Q: The target is RNA polymerase subunit sigma-70 from Alphaproteobacteria, possibly just one domain of it: MALGYSNTERVYDELLLRRVQAGDRRAGERLAARWYPRLMRTAYRLLRDEEQARVVVQESWTGICAGWRKLRDPSRFPAWAYTILHRKCADQIRTSQRLRGLTSSGAEMTEASIGPRGEDKVSIDQAFDQLSEAQRSVATLYFGAGLTVKEIAQVTGIPVGTAKSRLFHARRHLMAALGDGPNDEGE

The starting design is a 65-residue minibinder: QAEELDLSGYSEKSQAKIKAYAEQFDADMEAMRKGEPSPTLGKEAVNARVRRRIRGEDSDDDELD

Here is the predicted structure of the unmutated complex.
């Protein structure tokens, strides 16, 4: 298991949810122990505000628990849970942007010249901060959460081709920001 | 295993993988509860896995039947 969300982990979570649906409280506690940190990492990377991430995750987890007994196909739990989280994060981003007055400040924060001028490598969180919001969303779900492109398209409501394109560009930006060489030989 | 999971639909090999993961997760949670480093759940370990995935260095051959 080398990726963030493997097939073994997916099956384990599916089996746990089936036990929850059968009334097993301990399975629910184990799903919470597994999923709360995953949701927190995702929310923090999208929002970059720990208090906002805590609120969004609490609200998302409440919605997840309220609905998971009705989820007809437990194997869809990951995409379903992230759809709930993503919607809440998007709502919070819109609220934060409205309060900030939105004009261009993100462009200055991108440090399009790769932030530290190659003297110091940025952290992985700082590298994600340099992405556009659209790119950060798909990159977070793919590289951080381990979702497939098809699941990302479902979670975010974008076409699969758009998700692929955003991931391609996000990966190039992330590799450059981290000081890692791209897989692309065109450089 | 405390969860009473229904593994009957999986081969013995796949059942062993699922059980091994469950045991590893429990061990990591216990280490974190005691304040010890977690090799798979800590921030550094998670970030290392994310970086490897960005580089394309991870294998995806974790298959179950």
């Amino acid at each position: 298991m080398a990726l963030g969300y493997s097939n073994t982990e997916r099956v384990y979570d599916e089996l746990l949810l089936r036990r929850v649906q059968a009334g097993d409280r301990r399975a629910g506690e184990r799903l919470a122990a597994r999923w709360y940190p995953r949701l927190m990492r995702t929310a923090y990377r999208l929002l970059r505000d720990e208090e906002q991430a805590r609120v969004v995750v609490q609200e998302s987890w409440t919605g997840i628990c309220a609905g998971w007994r009705k989820l007809r196909d437990p194997s869809r739990f990951p995409a379903w849970a992230y759809t709930i989280l993503h919607r809440k994060c998007a709502d919070q981003i819109r609220t934060s942007q409205r309060l900030r007055g939105l004009t261009s400040s993100g462009a200055e924060m991108t440090e399009a010249s790769i932030g530290p001028r190659g003297e110091d490598k940025v952290s992985i969180d700082q590298a994600f901060d340099q992405l556009s919001e659209a790119q950060r969303s798909v990159a977070t779900l793919y590289f951080g959460a381990g979702l497939t492109v098809k699941e990302i398209a479902q979670v975010t409501g974008i076409p699969v081709g758009t998700a692929k394109s955003r991931l391609f560009h996000a990966r190039r930006h992330l590799m450059a920001a981290l000081g890692d060489g791209p897989n692309d030989e065109g450089e | 295993q405390a969860e009473e999971l229904d593994l009957s639909g999986y081969s013995e090999k796949s059942q062993a993988k699922i059980k091994a993961y469950a045991e590893q997760f429990d061990a990591d949670m216990e280490a974190m509860r005691k304040g010890e480093p977690s090799p798979t759940l800590g921030k550094e370990a998670v970030n290392a896995r994310v970086r490897r995935r960005i580089r394309g260095e991870d294998s995806d051959d974790d298959e179950l039947d």

How does it sit on the target?

A: The structures and the effects on binding described here are all computed, not measured. The binder's opening loop and first helix lay Leu5, Tyr10, Ile18 and Ala22 against a patch formed by target Val11, Tyr12, Leu15 and Leu16. Binder Tyr21 and Phe25 meet target Arg34, while binder Asp26 pairs with target Arg30. The second helix sets Val50 and Ile54 among target Ile124, Phe128, Phe143 and Leu174, and the acidic tail runs along the target's N-terminal segment.

Q: Is Y21H with A22P favourable for binding?

A: No, the pair is predicted to be strongly unfavourable. Binder Tyr21 hydrogen-bonds to target Glu9 and Arg34, and both original residues lean on target Tyr12. The candidate cannot be placed reliably, so its contacts are unknown. Proline lacks the amide hydrogen a helix needs and may disrupt the first helix, but neither change is tested alone.

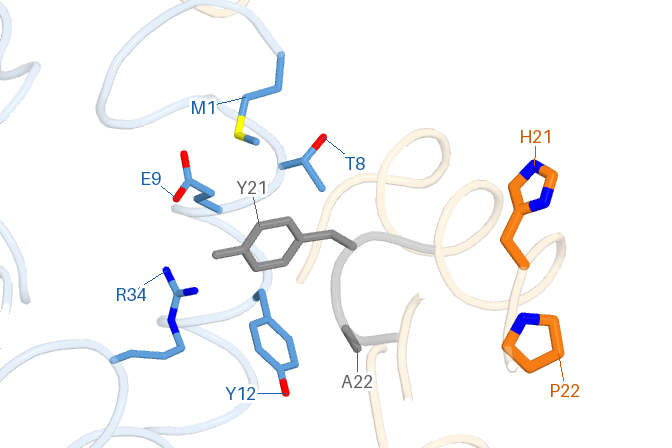
Y21H and A22P are laid onto the earlier pose near target Glu9, Tyr12 and Arg34, with old side chains gray, new ones orange and target residues blue. These views use one predicted model apiece and draw its polar contacts as dashes; the text follows the consensus of the predictions, so the two can differ.

Q: Does K43E give the target a stronger partner?

A: No, the prediction is an equivalent one. Lys43, in the binder's second helix, only grazes target Asp125, and glutamate makes no lasting contact. The position seems too peripheral for a charge reversal to matter.

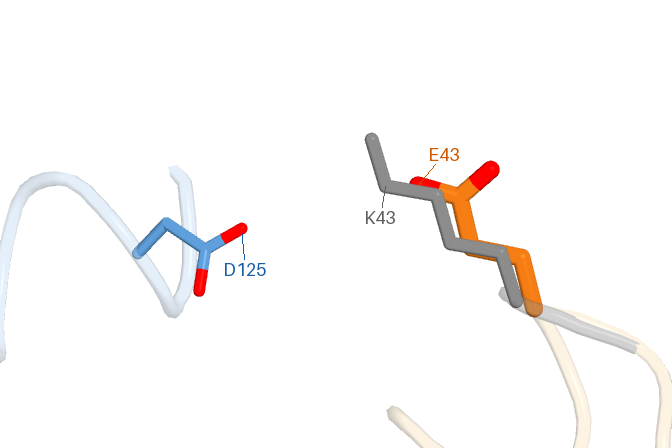
K43E is shown with target Asp125.

Q: I only want changes that improve binding. Does Y10Q with R53I qualify?

A: It doesn't; predicted binding goes down. Binder loop residue Tyr10 rests on target Val11, which glutamine hardly reaches. In the second helix, isoleucine keeps Arg53's contact with target Phe143 and adds target Leu3, but loses the hydrogen bond to the backbone of target Tyr142. Either loss could contribute.

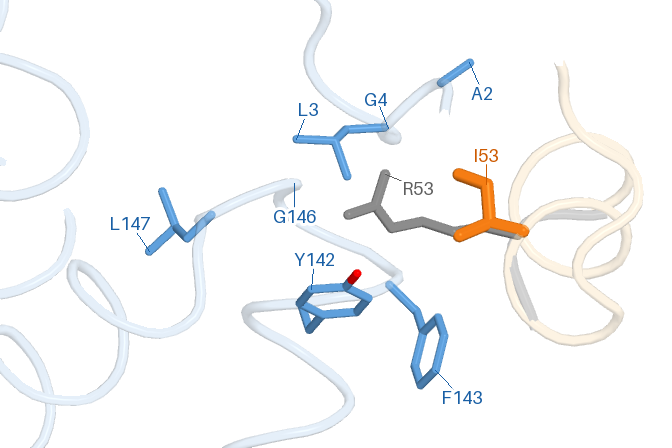
R53I is shown with target Leu3, Tyr142 and Phe143.

Q: How does E4N with A22G compare with the working design?

A: It is predicted to outperform it, and both changes are carried forward. In the binder's opening loop, Glu4 only brushes target Arg19, whereas Asn4 hydrogen-bonds to it through its backbone. In the first helix, Gly22 trades alanine's contact with target Tyr12 for a backbone hydrogen bond to target Arg30. Removing the methyl group may let that arginine approach, though the credit cannot be divided between the changes.

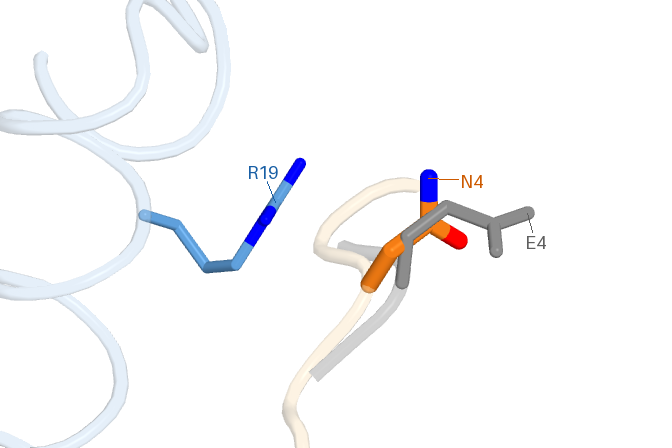
E4N is shown with target Arg19.

Q: Is I18F neutral as far as binding goes?

A: No, it is predicted to be detrimental. Ile18, in the binder's first helix, lies against target Val11 and Leu15. Phenylalanine keeps Val11 but meets target Thr8 in place of Leu15, suggesting that the ring fits this hydrophobic patch less well than a compact, branched chain.

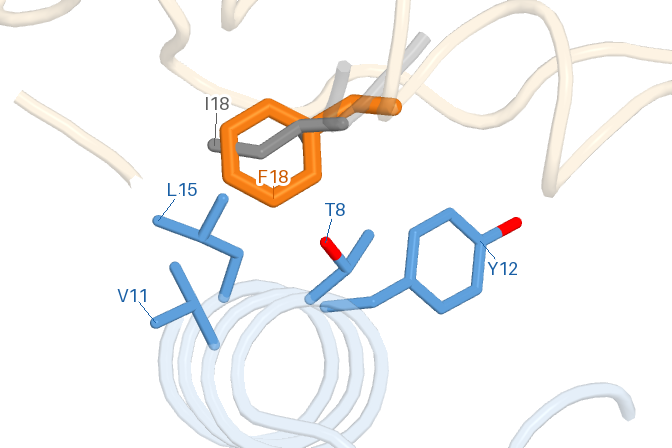
I18F is shown with target Thr8, Val11, Tyr12 and Leu15.

Q: Is E63Y a favourable change?

A: It is computed to be neither favourable nor harmful. Glutamate and tyrosine at this tail position both just skim target Asn7, so the ring apparently finds little to cover.

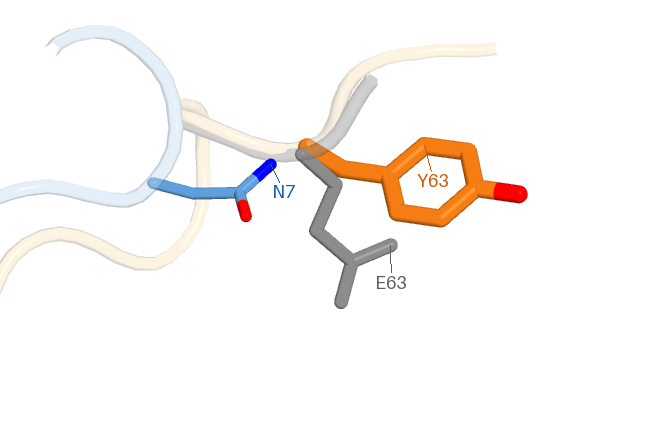
E63Y is shown with target Asn7.

Q: Does L5Y make a stronger partner than the working design?

A: No, a weaker one is predicted. From the binder's opening loop, Leu5 nestles among target Tyr12, Leu15 and Leu16. Tyrosine keeps only Leu15 of these and reaches target Arg19, while binder Ile18 loses its own contact with Leu15. A new salt bridge from binder Glu3 to Arg19 apparently cannot make up for the poorer hydrophobic fit.

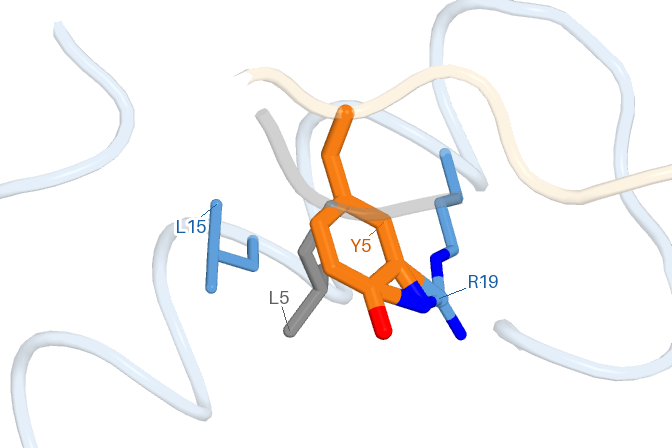
L5Y is shown with target Leu15 and Arg19, with the old binder laid onto the new pose.

Q: Does A2S qualify as an improvement?

A: It doesn't; predicted binding is flat. Neither residue at this spot near the binder's N-terminus holds a contact with the target, so the added hydroxyl seems to have no partner.

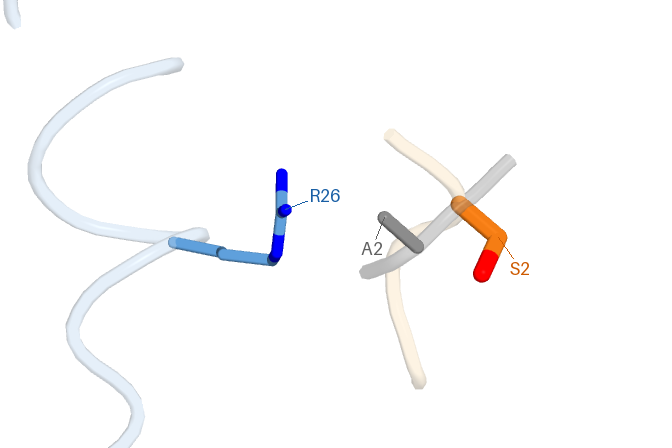
A2S is shown with target Arg26.

Q: How does the D62P candidate compare in affinity?

A: Its predicted affinity is higher, and it becomes the working design. In the binder's tail, Asp62 hydrogen-bonds to target Ser6 and Thr8. Proline gives up those bonds and keeps only the backbone hydrogen bond to target Asn7. Elsewhere, binder Asp61 settles against target Ser6, binder Arg53 reaches target Leu3, and binder Lys43 pairs with target Asp125. Proline restricts backbone motion, so it may hold this loop in a shape that suits the target.

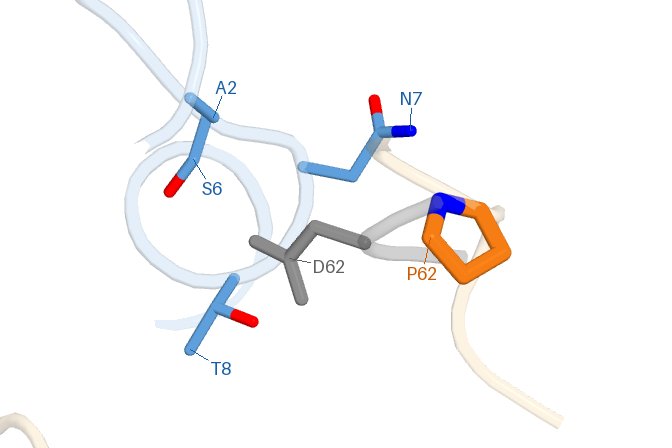
D62P is shown with target Ser6, Asn7 and Thr8.

Q: Is E63Q a neutral change?

A: Yes, it is predicted to be neutral. Glutamine, like glutamate, makes only glancing contact with target Asn7. Together with E63Y, this suggests that the charge at this tail position contributes little.

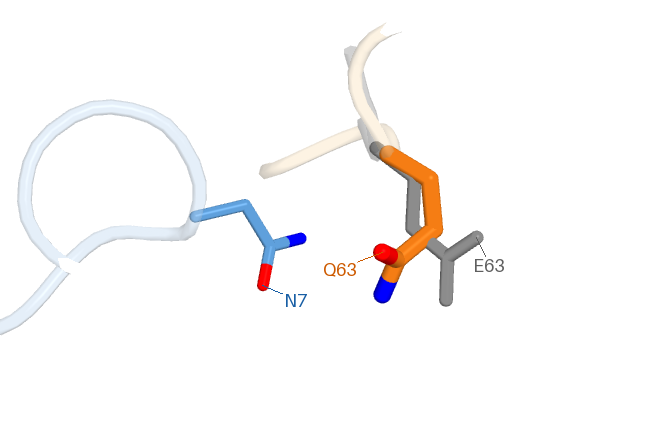
E63Q is shown with target Asn7.

Q: Is L64I favourable for binding?

A: No, the prediction is unfavourable. Leu64, near the binder's C-terminus, sits against target Thr8 and Val11. Isoleucine keeps both and adds target Asn7, so the local contacts don't explain the drop. The salt bridge from binder Lys43 to target Asp125 disappears, but its importance is uncertain.

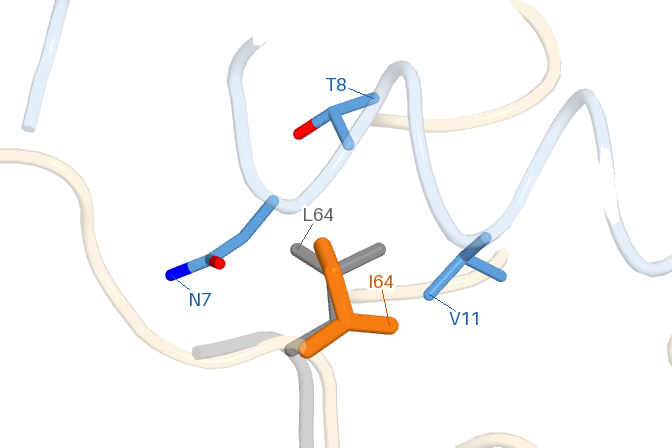
L64I is shown with target Asn7, Thr8 and Val11.

Q: Does A2I give the target a stronger partner?

A: No, an equivalent one is expected. Isoleucine reaches target Arg30, where alanine has no stable contact. A touch from the binder's presumably mobile end seems to add little.

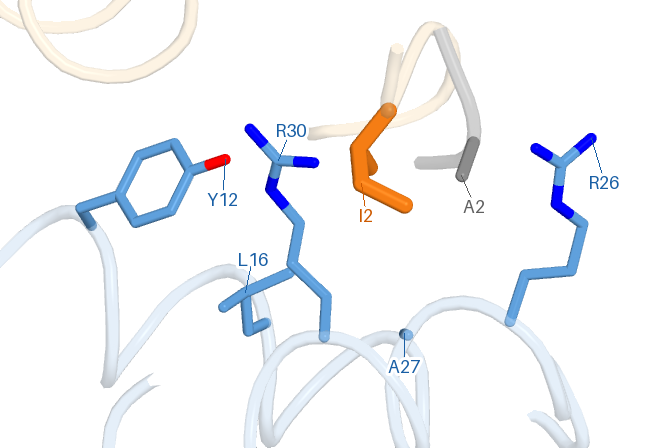
A2I is shown with target Tyr12, Arg26 and Arg30.

Q: If only better binding counts, does K17R qualify?

A: It doesn't; computed binding stays level. Lys17, in the binder's first helix, scarcely reaches target Thr8, while arginine hydrogen-bonds to it. Such a bond may gain little over bonding to water, and binder Arg53 also loses contact with target Leu3.

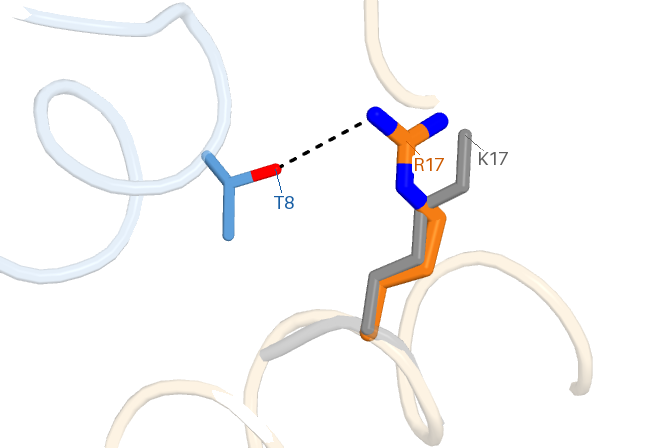
K17R is shown with target Thr8.

Q: How does V50L compare with the working design?

A: It matches it closely in predicted affinity. From the binder's second helix, valine and leucine both engage target Ile124, Phe128 and Phe143, so this hydrophobic site appears to accept either. The bridge from binder Lys43 to target Asp125 is lost here too, which argues against its being decisive.

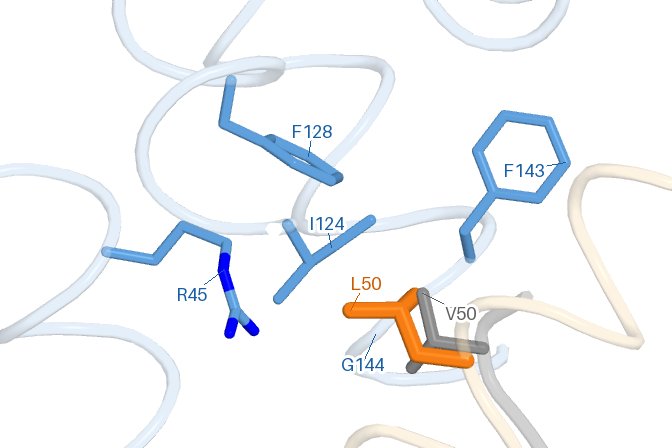
V50L is shown with target Ile124, Phe128 and Phe143.

Q: Is D61L neutral for binding?

A: Yes, it is modelled as neutral, although the pose shifts. Binder Asp61 lies against target Ser6 and hydrogen-bonds with target Asn7, whereas leucine moves to the aromatic target residues Tyr142 and Phe143. Binder Pro62 follows it, and binder Leu64 leaves target Val11. The tail seems to exchange one resting place for a comparable one.

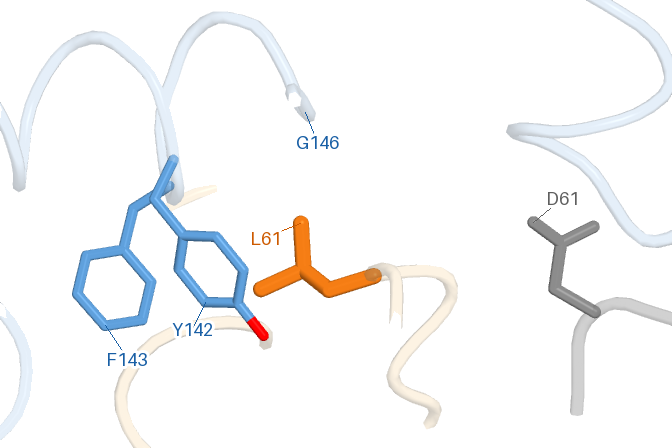
D61L is shown with target Tyr142, Phe143 and Gly146, with the old binder laid onto the new pose.

Q: Is R51K a favourable change?

A: It is predicted to neither help nor harm. Arg51, in the binder's second helix, leans on target Leu178, and lysine keeps that contact while adding target Ile124. Both offer a positive charge on a long hydrocarbon stem, which may make them interchangeable here.

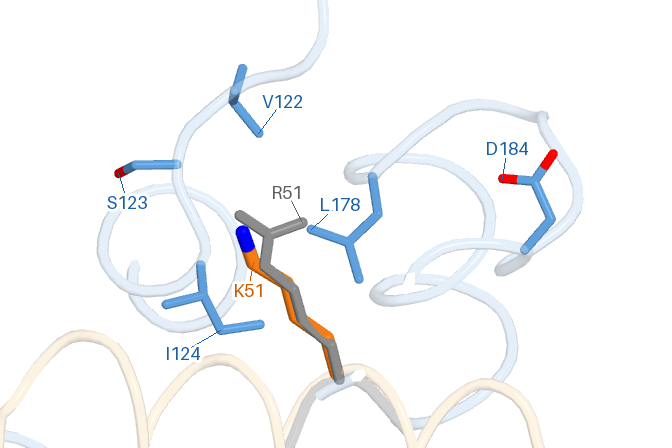
R51K is shown with target Ile124 and Leu178.

Q: Does I54L make a stronger partner?

A: No, the predicted partner is weaker. Ile54, in the binder's second helix, fits against target Phe143 and Leu174, and its backbone hydrogen-bonds to target Arg171. Leucine keeps all of this and also presses against Arg171, so the contacts don't account for the loss. Isoleucine's branching may simply match the site better.

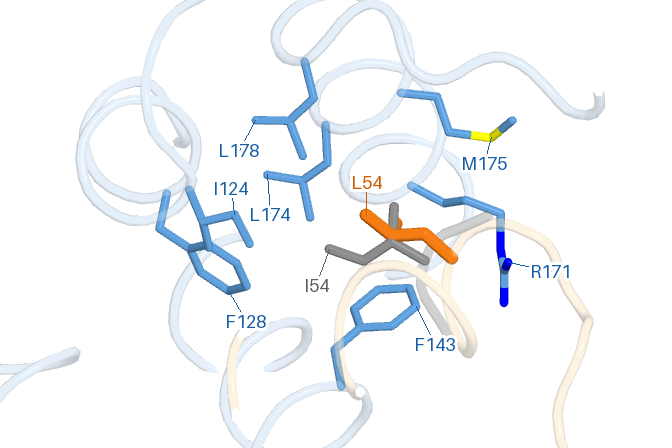
I54L is shown with target Phe143, Arg171 and Leu174.

Q: Does Y21E qualify as an improvement?

A: It qualifies; predicted binding goes up, and the change is kept. In the binder's first helix, Tyr21 touches target Thr8, Glu9 and Tyr12 and hydrogen-bonds to target Arg34. Glutamate stays against Glu9 and Tyr12 and forms a salt bridge with Arg34, while binder Glu3 gains contact with Tyr12. The new charge pair plausibly outweighs repulsion from nearby Glu9. This also makes the loss of the ring a less likely reason for the result of Y21H with A22P.

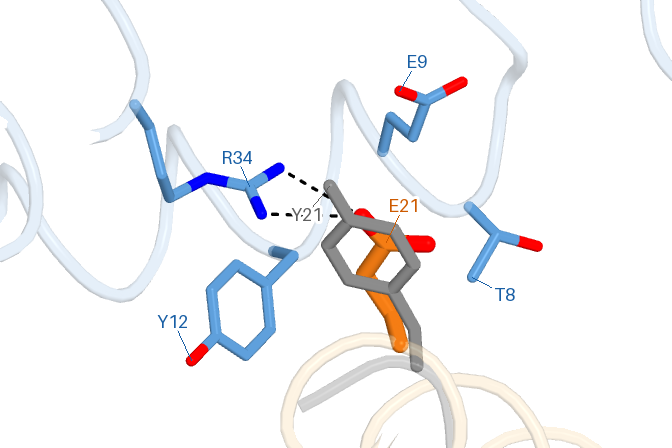
Y21E is shown with target Thr8, Glu9, Tyr12 and Arg34.

Q: Which design is best overall?

A: The one carrying E4N, Y21E, A22G and D62P. It is predicted to bind far better than the start, with a confidently modelled interface. Its sequence is: QAENLDLSGYSEKSQAKIKAEGEQFDADMEAMRKGEPSPTLGKEAVNARVRRRIRGEDSDDPELD

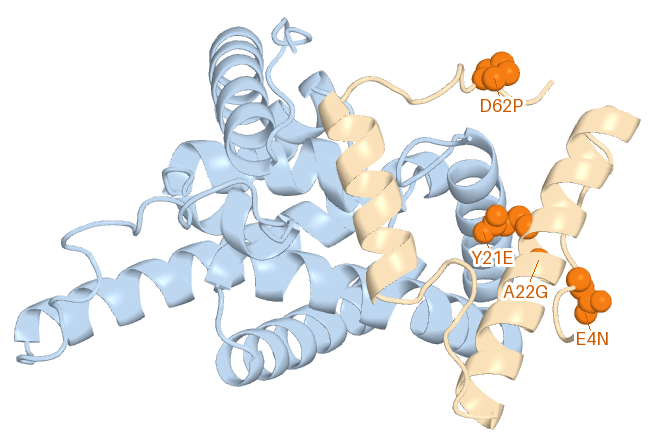
The final complex is shown with the target pale blue, the binder pale orange and the side chains that differ from the start as orange spheres.

Q: What does this target want from a binder?

A: The predictions favor aliphatic side chains on two hydrophobic patches. Binder Leu5 and Ile18 cover the one around target Val11, Tyr12 and Leu15, with binder Tyr10 and Leu64 alongside. Binder Ile54, with valine or leucine at position 50, covers the one around target Phe143.

They also favor partners for the target's arginines, most clearly binder Glu21 for Arg34. Binder Glu3 and Asp26 pair with target Arg30, and binder Asn4 and Gly22, supported only as a pair, offer backbone hydrogen bonds to target Arg19 and Arg30. In the tail, proline is preferred to aspartate at position 62.

The predictions disfavor the aromatic replacements at binder positions 5 and 18, and swapping leucine and isoleucine at 54 or 64. They also count against Y10Q with R53I, and strongly against Y21H with A22P, which puts proline inside a helix. The changes tried at binder positions 2, 17, 43, 51, 61 and 63 leave predicted binding about the same, even where they add a contact.